Substitutions in a minibinder against a Priestia flagellar brake protein

The target is a flagellar brake protein from Priestia.

Target sequence: MQRRNFFRVPLTVKAVIESEQEQQDVMEIMTKNISAGRIAGSFHHSLLFNEKDSVVVRLSLPNREGALQHLELKGEVVRITAPTSCKVGQLSIKFMDMEKQTKEMMIRYTLKRQLDLRRKGLL

Starting binder sequence: DEFPLRLFVAIFEIVLPPEEFRRKLPEARRIARIFVRAYKGGDPRIREIARRRVRELLGERTARIFFPAEDILIQILQ

Structure prediction before any mutation:
């Protein structure tokens, strides 16, 4: 199991998921949580992706001061569940081939966010 | 290696107010180097020395916040 490298923090931001192979296959999601290695979120769009599809994740991470850091991250779909009339779709993506500097930044961001939330009593 | 060291130092920066972090940075960096040594050697005794110094530097309340982040970082670095 490769999940021991992950610490997931709550984060609700818009992310754009783009197929690596079919550039016209683009979907917006709202994130639920993020870690240095994974992202999970929900969507209302019809199913455009399957498990194991290679994707690019585009998102902007807010810092404490509200400034945005824009990221483009390669990933692979781990789980995807189609929406129904009663439920939003669910999507989980593991990040792939992350550059060392990007991985360091993601680790710093998620650690800082978790600690900030703990200090505020929100975790 | 500079990458692990920067991340262990980053935990101190995250848990401390900026003024306190600047004042304590020399000792925080020394402790971070001990954590890096423990991580590379897989030595729990060296890690406990570093954790004791964290408690001394930051106090018990802040150390309780520090240690979960340090655990996660070690798992990420493996």
């Amino acid at each position: 199991m490769q999940r021991r490298n992950f610490f997931r923090v709550p984060l609700t931001v818009k992310a754009v998921i783009e197929s690596e192979q079919e550039q016209q296959d683009v979907m917006e999601i709202m994130t639920k949580n993020i870690s240095a290695g994974r992202i999970a979120g929900s969507f209302h769009h019809s199913l455009l992706f399957n498990e194991k599809d290679s994707v690019v994740v585009r998102l902007s991470l807010p810092n404490r001061e509200g400034a945005l850091q824009h990221l483009e991250l390669k990933g692979e779909v781990v789980r995807i569940t189609a929406p129904t009339s009663c439920k939003v779709g669910q999507l989980s993506i593991k990040f792939m081939d992350m550059e060392k500097q990007t991985k360091e930044m993601m680790i710093r961001y998620t650690l800082k966010r978790q600690l900030d939330l703990r200090r505020k009593g929100l975790l | 290696d500079e990458f692990p060291l920067r991340l262990f130092v980053a935990i101190f920066e995250i848990v401390l107010p900026p003024e306190e972090f600047r004042r304590k940075l020399p000792e925080a960096r020394r402790i971070a180097r001990i954590f890096v040594r423990a991580y590379k050697g897989g030595d729990p005794r060296i890690r406990e020395i570093a954790r004791r110094r964290v408690r001394e530097l930051l106090g018990e309340r802040t150390a309780r916040i520090f240690f979960p982040a340090e655990d996660i970082l070690i798992q990420i670095l493996q």

Every structure and outcome described here is computed with a structural model, so each is a plausible prediction that no measurement has checked.

Candidate 1. With the starting binder as the reference, what does Phe3Trp + Ile72Thr do?

Prediction: Binding is expected to stay about the same. In the binder's first helix, Phe3 rests against target Glu104, while tryptophan also reaches target Lys100 and Ile107. In its fourth helix, Thr72 keeps isoleucine's contacts with target Phe7 and Leu111 and adds a hydrogen bond to target Gln114. The extra contacts bring no net advantage, and the reference stays.

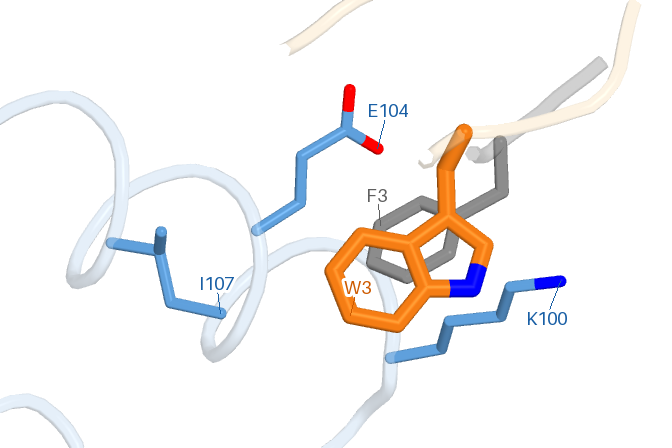
Phe3Trp is shown with the old side chain in gray, the new one in orange and target Lys100, Glu104 and Ile107 in blue. In every panel, a dashed line is a polar contact in that particular model; a bond that most other predictions lack is treated as absent in the text.

Candidate 2. How does the binder fare with Ile14Gln + Ile76Gln?

Prediction: The pair is predicted to weaken binding. Binder Ile14, in the first helix, lies against target Leu111, Lys112 and Leu115, and binder Ile76, in the fourth, against target Ile107. The candidate cannot be placed reliably on the target. Polar amides probably suit these largely nonpolar patches less well, though either substitution could be responsible.

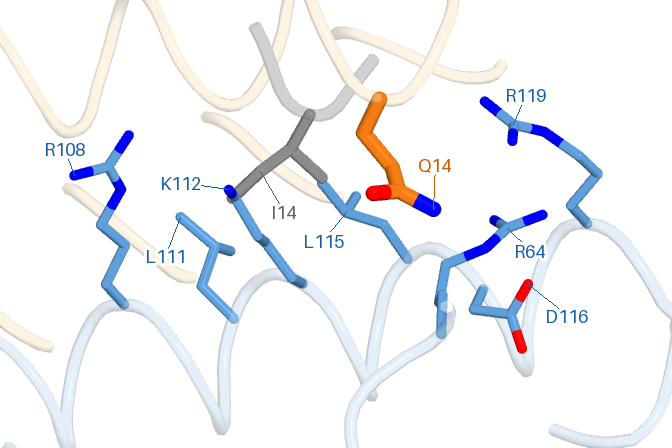
Ile14Gln is shown with nearby target residues, including Leu111, Lys112 and Leu115.

Candidate 3. What happens with Ile72Thr alone?

Prediction: Predicted binding is essentially unchanged. Threonine keeps the contact with target Phe7 but loses target Leu111, and the hydrogen bond of candidate 1 does not appear. The position seems to tolerate a smaller, branched side chain, but the reference keeps isoleucine.

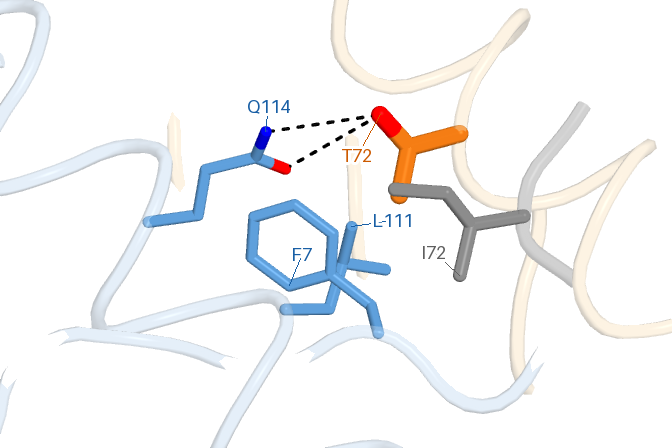
Ile72Thr is shown beside target Phe7, Leu111 and Gln114.

Candidate 4. What follows from Leu7Val + Ile14Glu?

Prediction: This is a predicted loss. Binder Leu7, in the first helix, sits against target Ile107 and Arg108 in the reference; the candidate's own contacts are uncertain. Valine may be too short to fill that space, and glutamate at 14 would bring a charge beside target Leu111 and Leu115, a cost that target Lys112 may not repay.

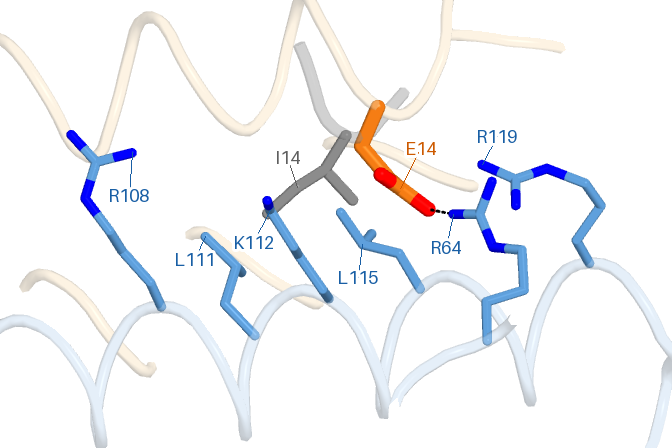
Ile14Glu is shown among target residues including Arg108, Leu111, Lys112 and Leu115.

Candidate 5. How does Phe3Gln + Leu73Tyr compare with the reference?

Prediction: It is expected to be a weaker binder, and its position on the target is unresolved. Glutamine removes the ring that lay against target Glu104. Binder Leu73, in the fourth helix, has no consistent target contact, so any effect of tyrosine may come through the binder's own packing.

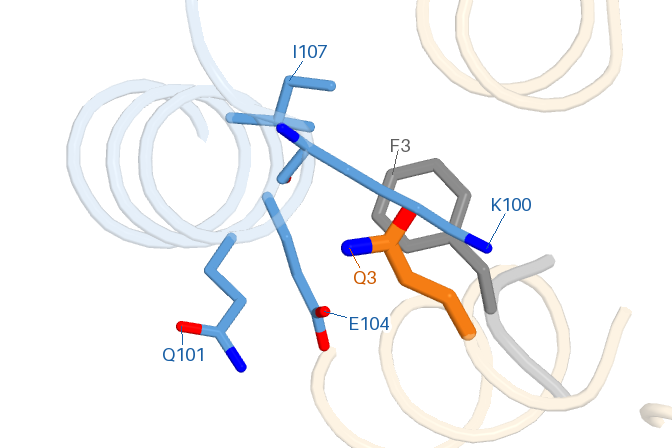
Phe3Gln is overlaid on the reference pose, near target Lys100, Gln101, Glu104 and Ile107.

Candidate 6. What is the effect of Phe3Asp + Arg6Phe?

Prediction: The modelled interface deteriorates, leaving no dependable arrangement. Binder Arg6, in the first helix, forms a salt bridge with target Glu104 that phenylalanine cannot make. Aspartate at 3 would also put a negative charge near that glutamate, so the pair plausibly trades attraction for repulsion.

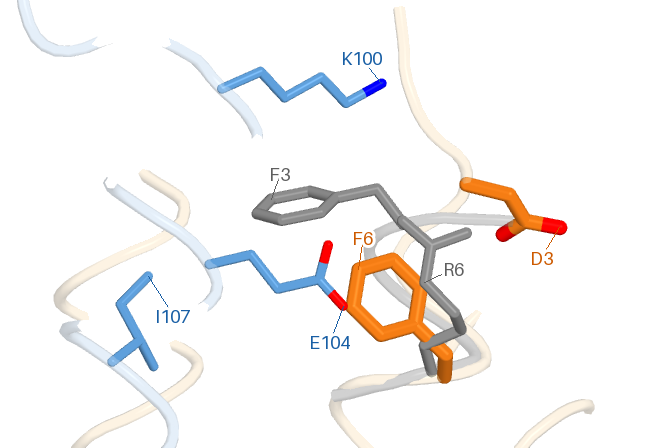
Phe3Asp + Arg6Phe is overlaid on the reference pose, with target Lys100, Glu104 and Ile107.

Candidate 7. What does Ile65Tyr do?

Prediction: There is no clear predicted gain or loss. Binder Ile65, in the fourth helix, only grazes target Leu115 and Arg119, whereas tyrosine lies against both and against target Arg118. Binder Pro68 also settles against Arg118, while binder Ala69 loses Leu115. Covering more surface here is apparently not enough, and the reference stands.

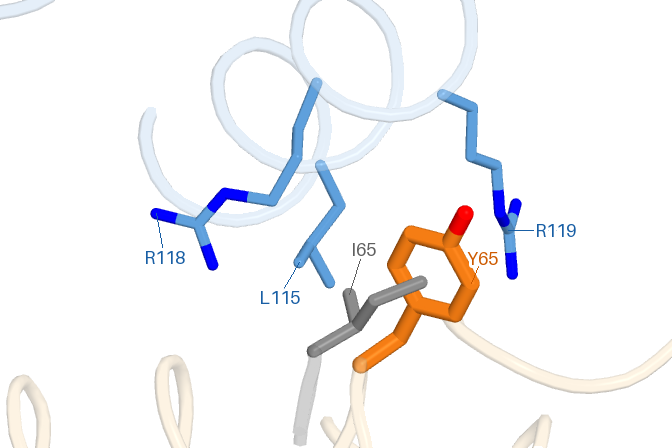
Ile65Tyr is shown beside target Leu115, Arg118 and Arg119.

Candidate 8. How does the binder respond to Ala69Tyr?

Prediction: Predicted binding is weaker. The methyl group of binder Ala69, in the fourth helix, fits against target Leu111 and Leu115. With tyrosine the model finds no convincing fit, which suggests that a large ring lacks room between the helices.

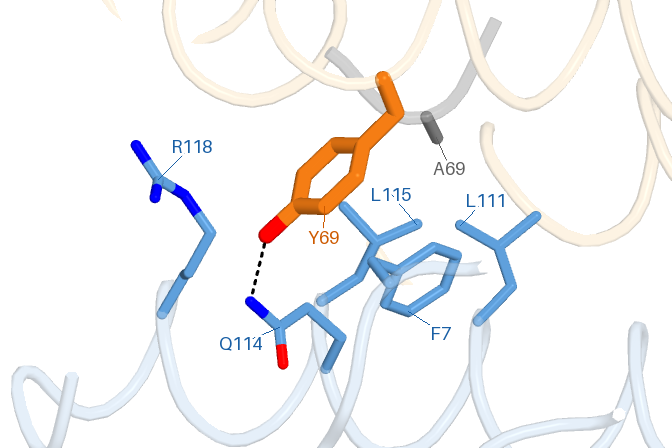
Ala69Tyr is shown with target Phe7, Leu111, Gln114, Leu115 and Arg118.

Candidate 9. What comes of Leu7His + Ile76Trp?

Prediction: The result is a large predicted loss. Binder Leu7 and Ile76 both touch target Ile107 in the reference, but where their replacements sit is unclear. A more polar histidine and a much bulkier tryptophan may together spoil the packing around that residue.

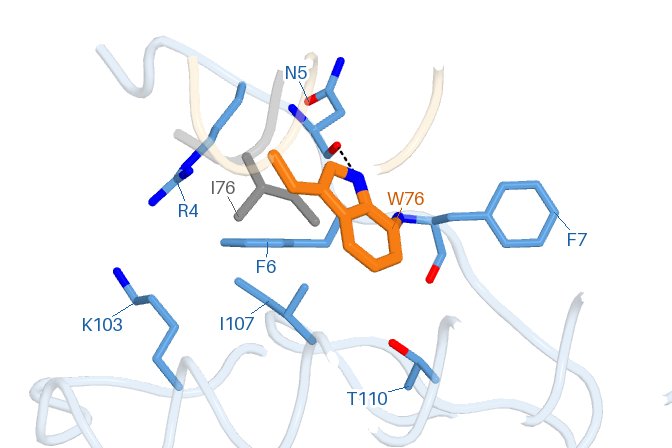
Ile76Trp is shown among target residues including Asn5, Phe7, Lys103 and Ile107.

Candidate 10. Where does Phe3Asn + Ala69Tyr stand against the reference?

Prediction: It is predicted to weaken binding, and no trustworthy complex emerges. Asparagine gives up the aromatic contact with target Glu104, and tyrosine may again crowd target Leu111 and Leu115. Ala69Tyr is a predicted loss by itself, so this says little about asparagine.

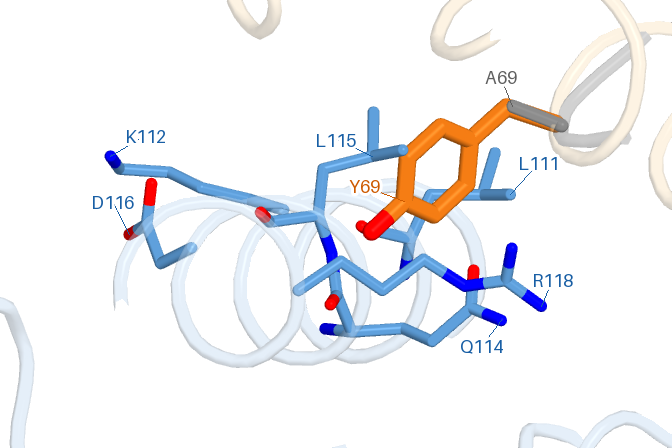
Ala69Tyr is overlaid on the reference pose, near target residues including Leu111, Gln114 and Leu115.

Candidate 11. What happens with Val15Glu + Ile76Thr?

Prediction: This candidate is expected to be a weaker binder. Binder Val15, in the first helix, just brushes target Leu115 and Arg119. Glutamate might in principle pair with that arginine, but the placement is too uncertain to tell. A charge near Leu115, or threonine's shorter reach toward target Ile107, could account for the result.

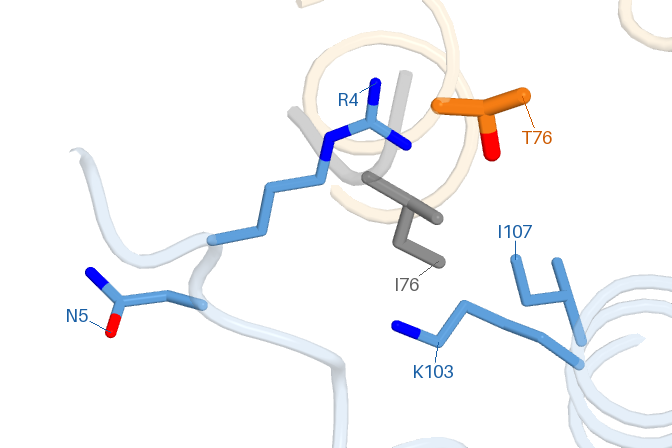
Ile76Thr is shown with target Arg4, Asn5, Lys103 and Ile107.

Candidate 12. How does Ile72Trp + Ile76Ser fare?

Prediction: Predicted binding holds about level, and the reference is kept. Binder Trp72 retains target Phe7 and Leu111 and adds Gln114. Binder Ser76 loses target Ile107 and only skims target Asn5 and Phe7. The larger residue may compensate for the smaller, but in any case isoleucine at 76 is dispensable in this combination.

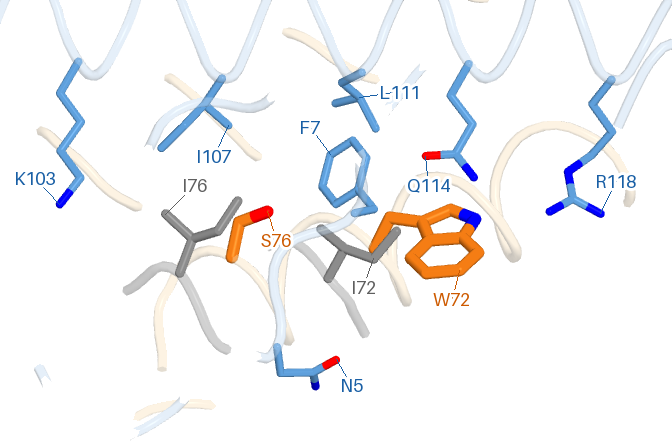
Ile72Trp + Ile76Ser is shown with target residues including Phe7, Ile107, Leu111 and Gln114.

Candidate 13. What is the effect of Phe35Ile + Pro68Asp?

Prediction: Little change in binding is expected, and neither substitution is kept. Binder position 35, in the second helix, makes no lasting target contact with either side chain. Aspartate at 68, like proline, hardly reaches target Arg118, despite their opposite charges. Elsewhere, binder Phe3 gains target Ile107 and binder Ile72 gains target Gln114, while binder Arg6 comes near the like charge of target Lys100.

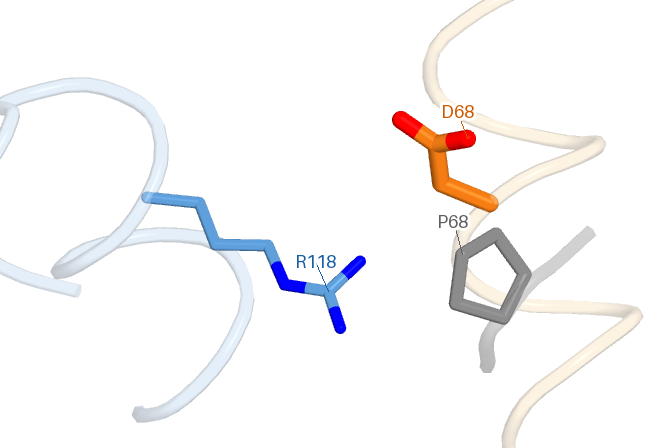
Pro68Asp is shown beside target Arg118.

Candidate 14. What follows from Ala69Asp + Leu73Arg?

Prediction: The modelled interface deteriorates sharply, and the binder has no well-defined position. Aspartate would press a charge against target Leu111 and Leu115, where alanine offers a methyl group. Burying an unpaired charge is costly and is a likely cause, although arginine at 73 could also disturb the binder's fold.

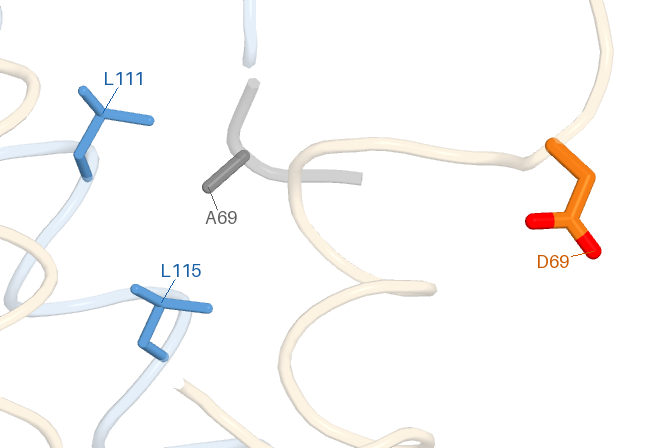
Ala69Asp is overlaid on the reference pose, beside target Leu111 and Leu115.

Candidate 15. What does Ala10Gly do?

Prediction: It is predicted to weaken binding, with the new arrangement left in doubt. Binder Ala10, in the first helix, touches target Arg108. Glycine removes the side chain and tends to destabilize helices, and either effect might explain the outcome.

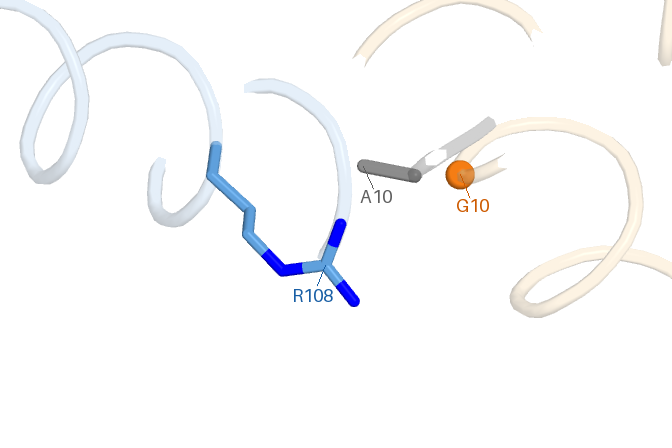
Ala10Gly is shown next to target Arg108.

Candidate 16. How does the binder respond to Ile65Glu?

Prediction: This is a large predicted gain, and the candidate becomes the reference. Where isoleucine scarcely met target Leu115 and Arg119, glutamate lies along both and forms a salt bridge with Arg119. Binder Pro68 gains target Arg118, binder Ile72 gains target Gln114, and binder Ala69 loses target Leu115. Those side effects also occur in candidate 7 or 13 without benefit, so the charge pairing, which tyrosine could not supply, is the likeliest explanation.

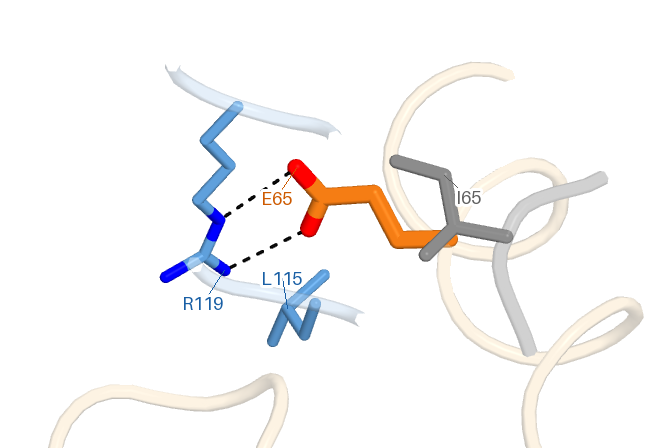
Ile65Glu is shown beside target Leu115 and Arg119.

Candidate 17. With Glu65 now in the reference, what comes of Phe3Ile + Ile72Arg?

Prediction: Predicted binding is much the same, so the reference stays. Binder position 3 keeps target Glu104 and exchanges target Ile107 for Lys100. Binder Arg72 keeps target Phe7 but loses Leu111 and Gln114. Its long aliphatic stem may provide enough packing against the ring.

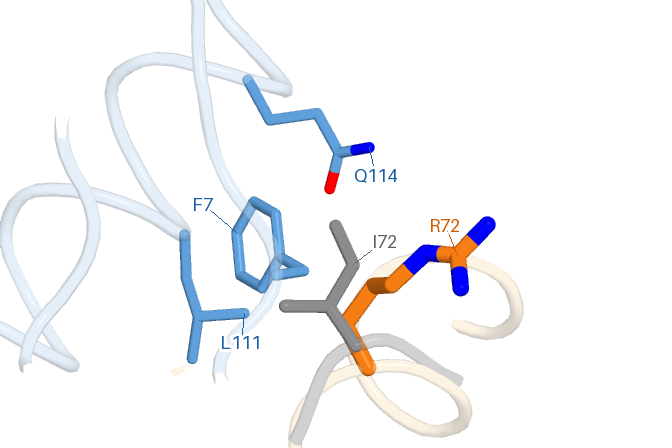
Ile72Arg is shown with target Phe7, Leu111 and Gln114.

Candidate 18. What happens with Ile72Ser?

Prediction: Predicted binding is far weaker. Binder Ile72 contacts target Phe7, Leu111 and Gln114 in the reference, and with serine the model cannot settle on a placement. Threonine, tryptophan and arginine have all been tolerated here, the latter two alongside other substitutions. Serine, the smallest, may offer too little carbon surface to target Phe7.

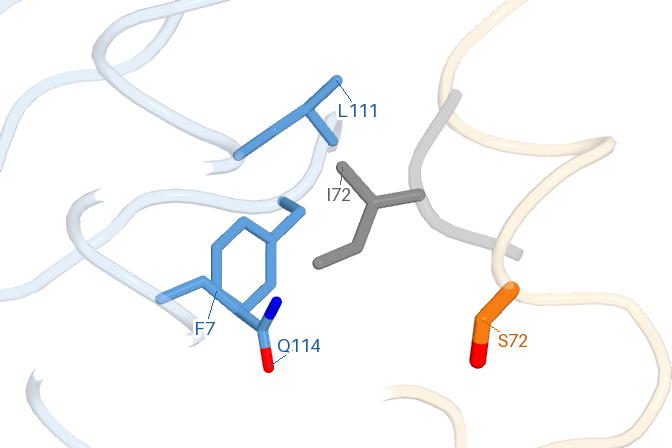
Ile72Ser is overlaid on the reference pose, near target Phe7, Leu111 and Gln114.

Candidate 19. How does Ile14Trp + Ile72Thr compare with the reference?

Prediction: The pair is predicted to strengthen binding, and both substitutions are carried forward. Binder Trp14 keeps target Leu111, Lys112 and Leu115, extends to target Arg108 and makes a backbone hydrogen bond with target Arg119. Binder Thr72 keeps isoleucine's partners and hydrogen bonds to target Gln114. The first helix also adjusts: binder Leu7 shifts from target Glu104 and Ile107 to Arg108, binder Ile11 meets target Leu111, and binder Ala10 loses Arg108. The broad indole ring plausibly suits the leucines and the long stems of the basic residues. Ile72Thr was neutral in the starting binder, but neither substitution is tested alone alongside Glu65, so the credit belongs to the pair.

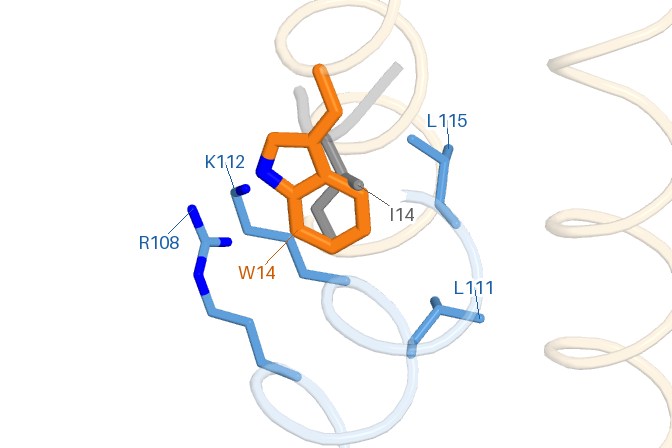
Ile14Trp is shown with target Arg108, Leu111, Lys112 and Leu115.

The best design overall is candidate 19, which carries Ile14Trp + Ile65Glu + Ile72Thr. Its interface is modelled with confidence, and it is expected to be a much stronger binder than the starting design.

Final binder sequence: DEFPLRLFVAIFEWVLPPEEFRRKLPEARRIARIFVRAYKGGDPRIREIARRRVRELLGERTAREFFPAEDTLIQILQ

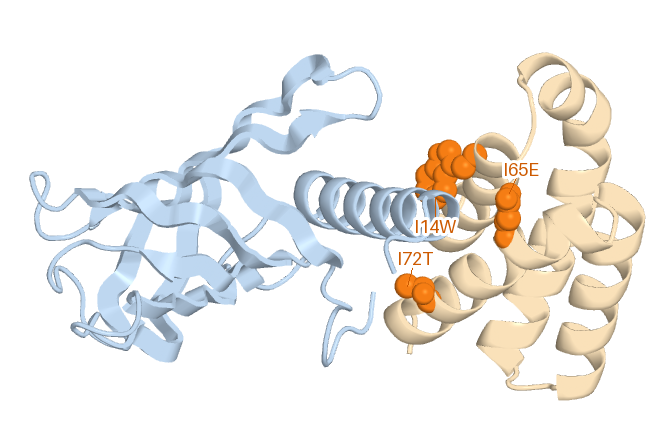
The whole final complex is shown with the target in pale blue, the binder in pale orange and the side chains that differ from the start as orange spheres.

The predictions favor a binder whose first and fourth helices cover the target's helical surface from Glu104 to Arg119, along with target Phe7 in a loop. They favor a complementary charge at each end: binder Arg6 for target Glu104 and, with the clearest support, binder Glu65 for target Arg119. Between these they favor nonpolar packing, with binder Leu7, Ile11 and a large Trp14 around target Leu111, and binder Phe3 and Ile76 on target Ile107. Binder position 72 accepts varied side chains that reach target Phe7, and threonine there can also hydrogen bond to target Gln114.

The predictions argue for keeping alanine at binder positions 10 and 69, and against glycine at 10, tyrosine at 69 and serine at 72. On the less direct evidence of paired substitutions, they also disfavor small polar or acidic residues at 3, glutamine or glutamate at 14, aspartate at 69, and replacing binder Arg6 or Leu7. Added contact alone often leaves predicted binding unchanged, so a side chain is best chosen to match the charge and the space it faces.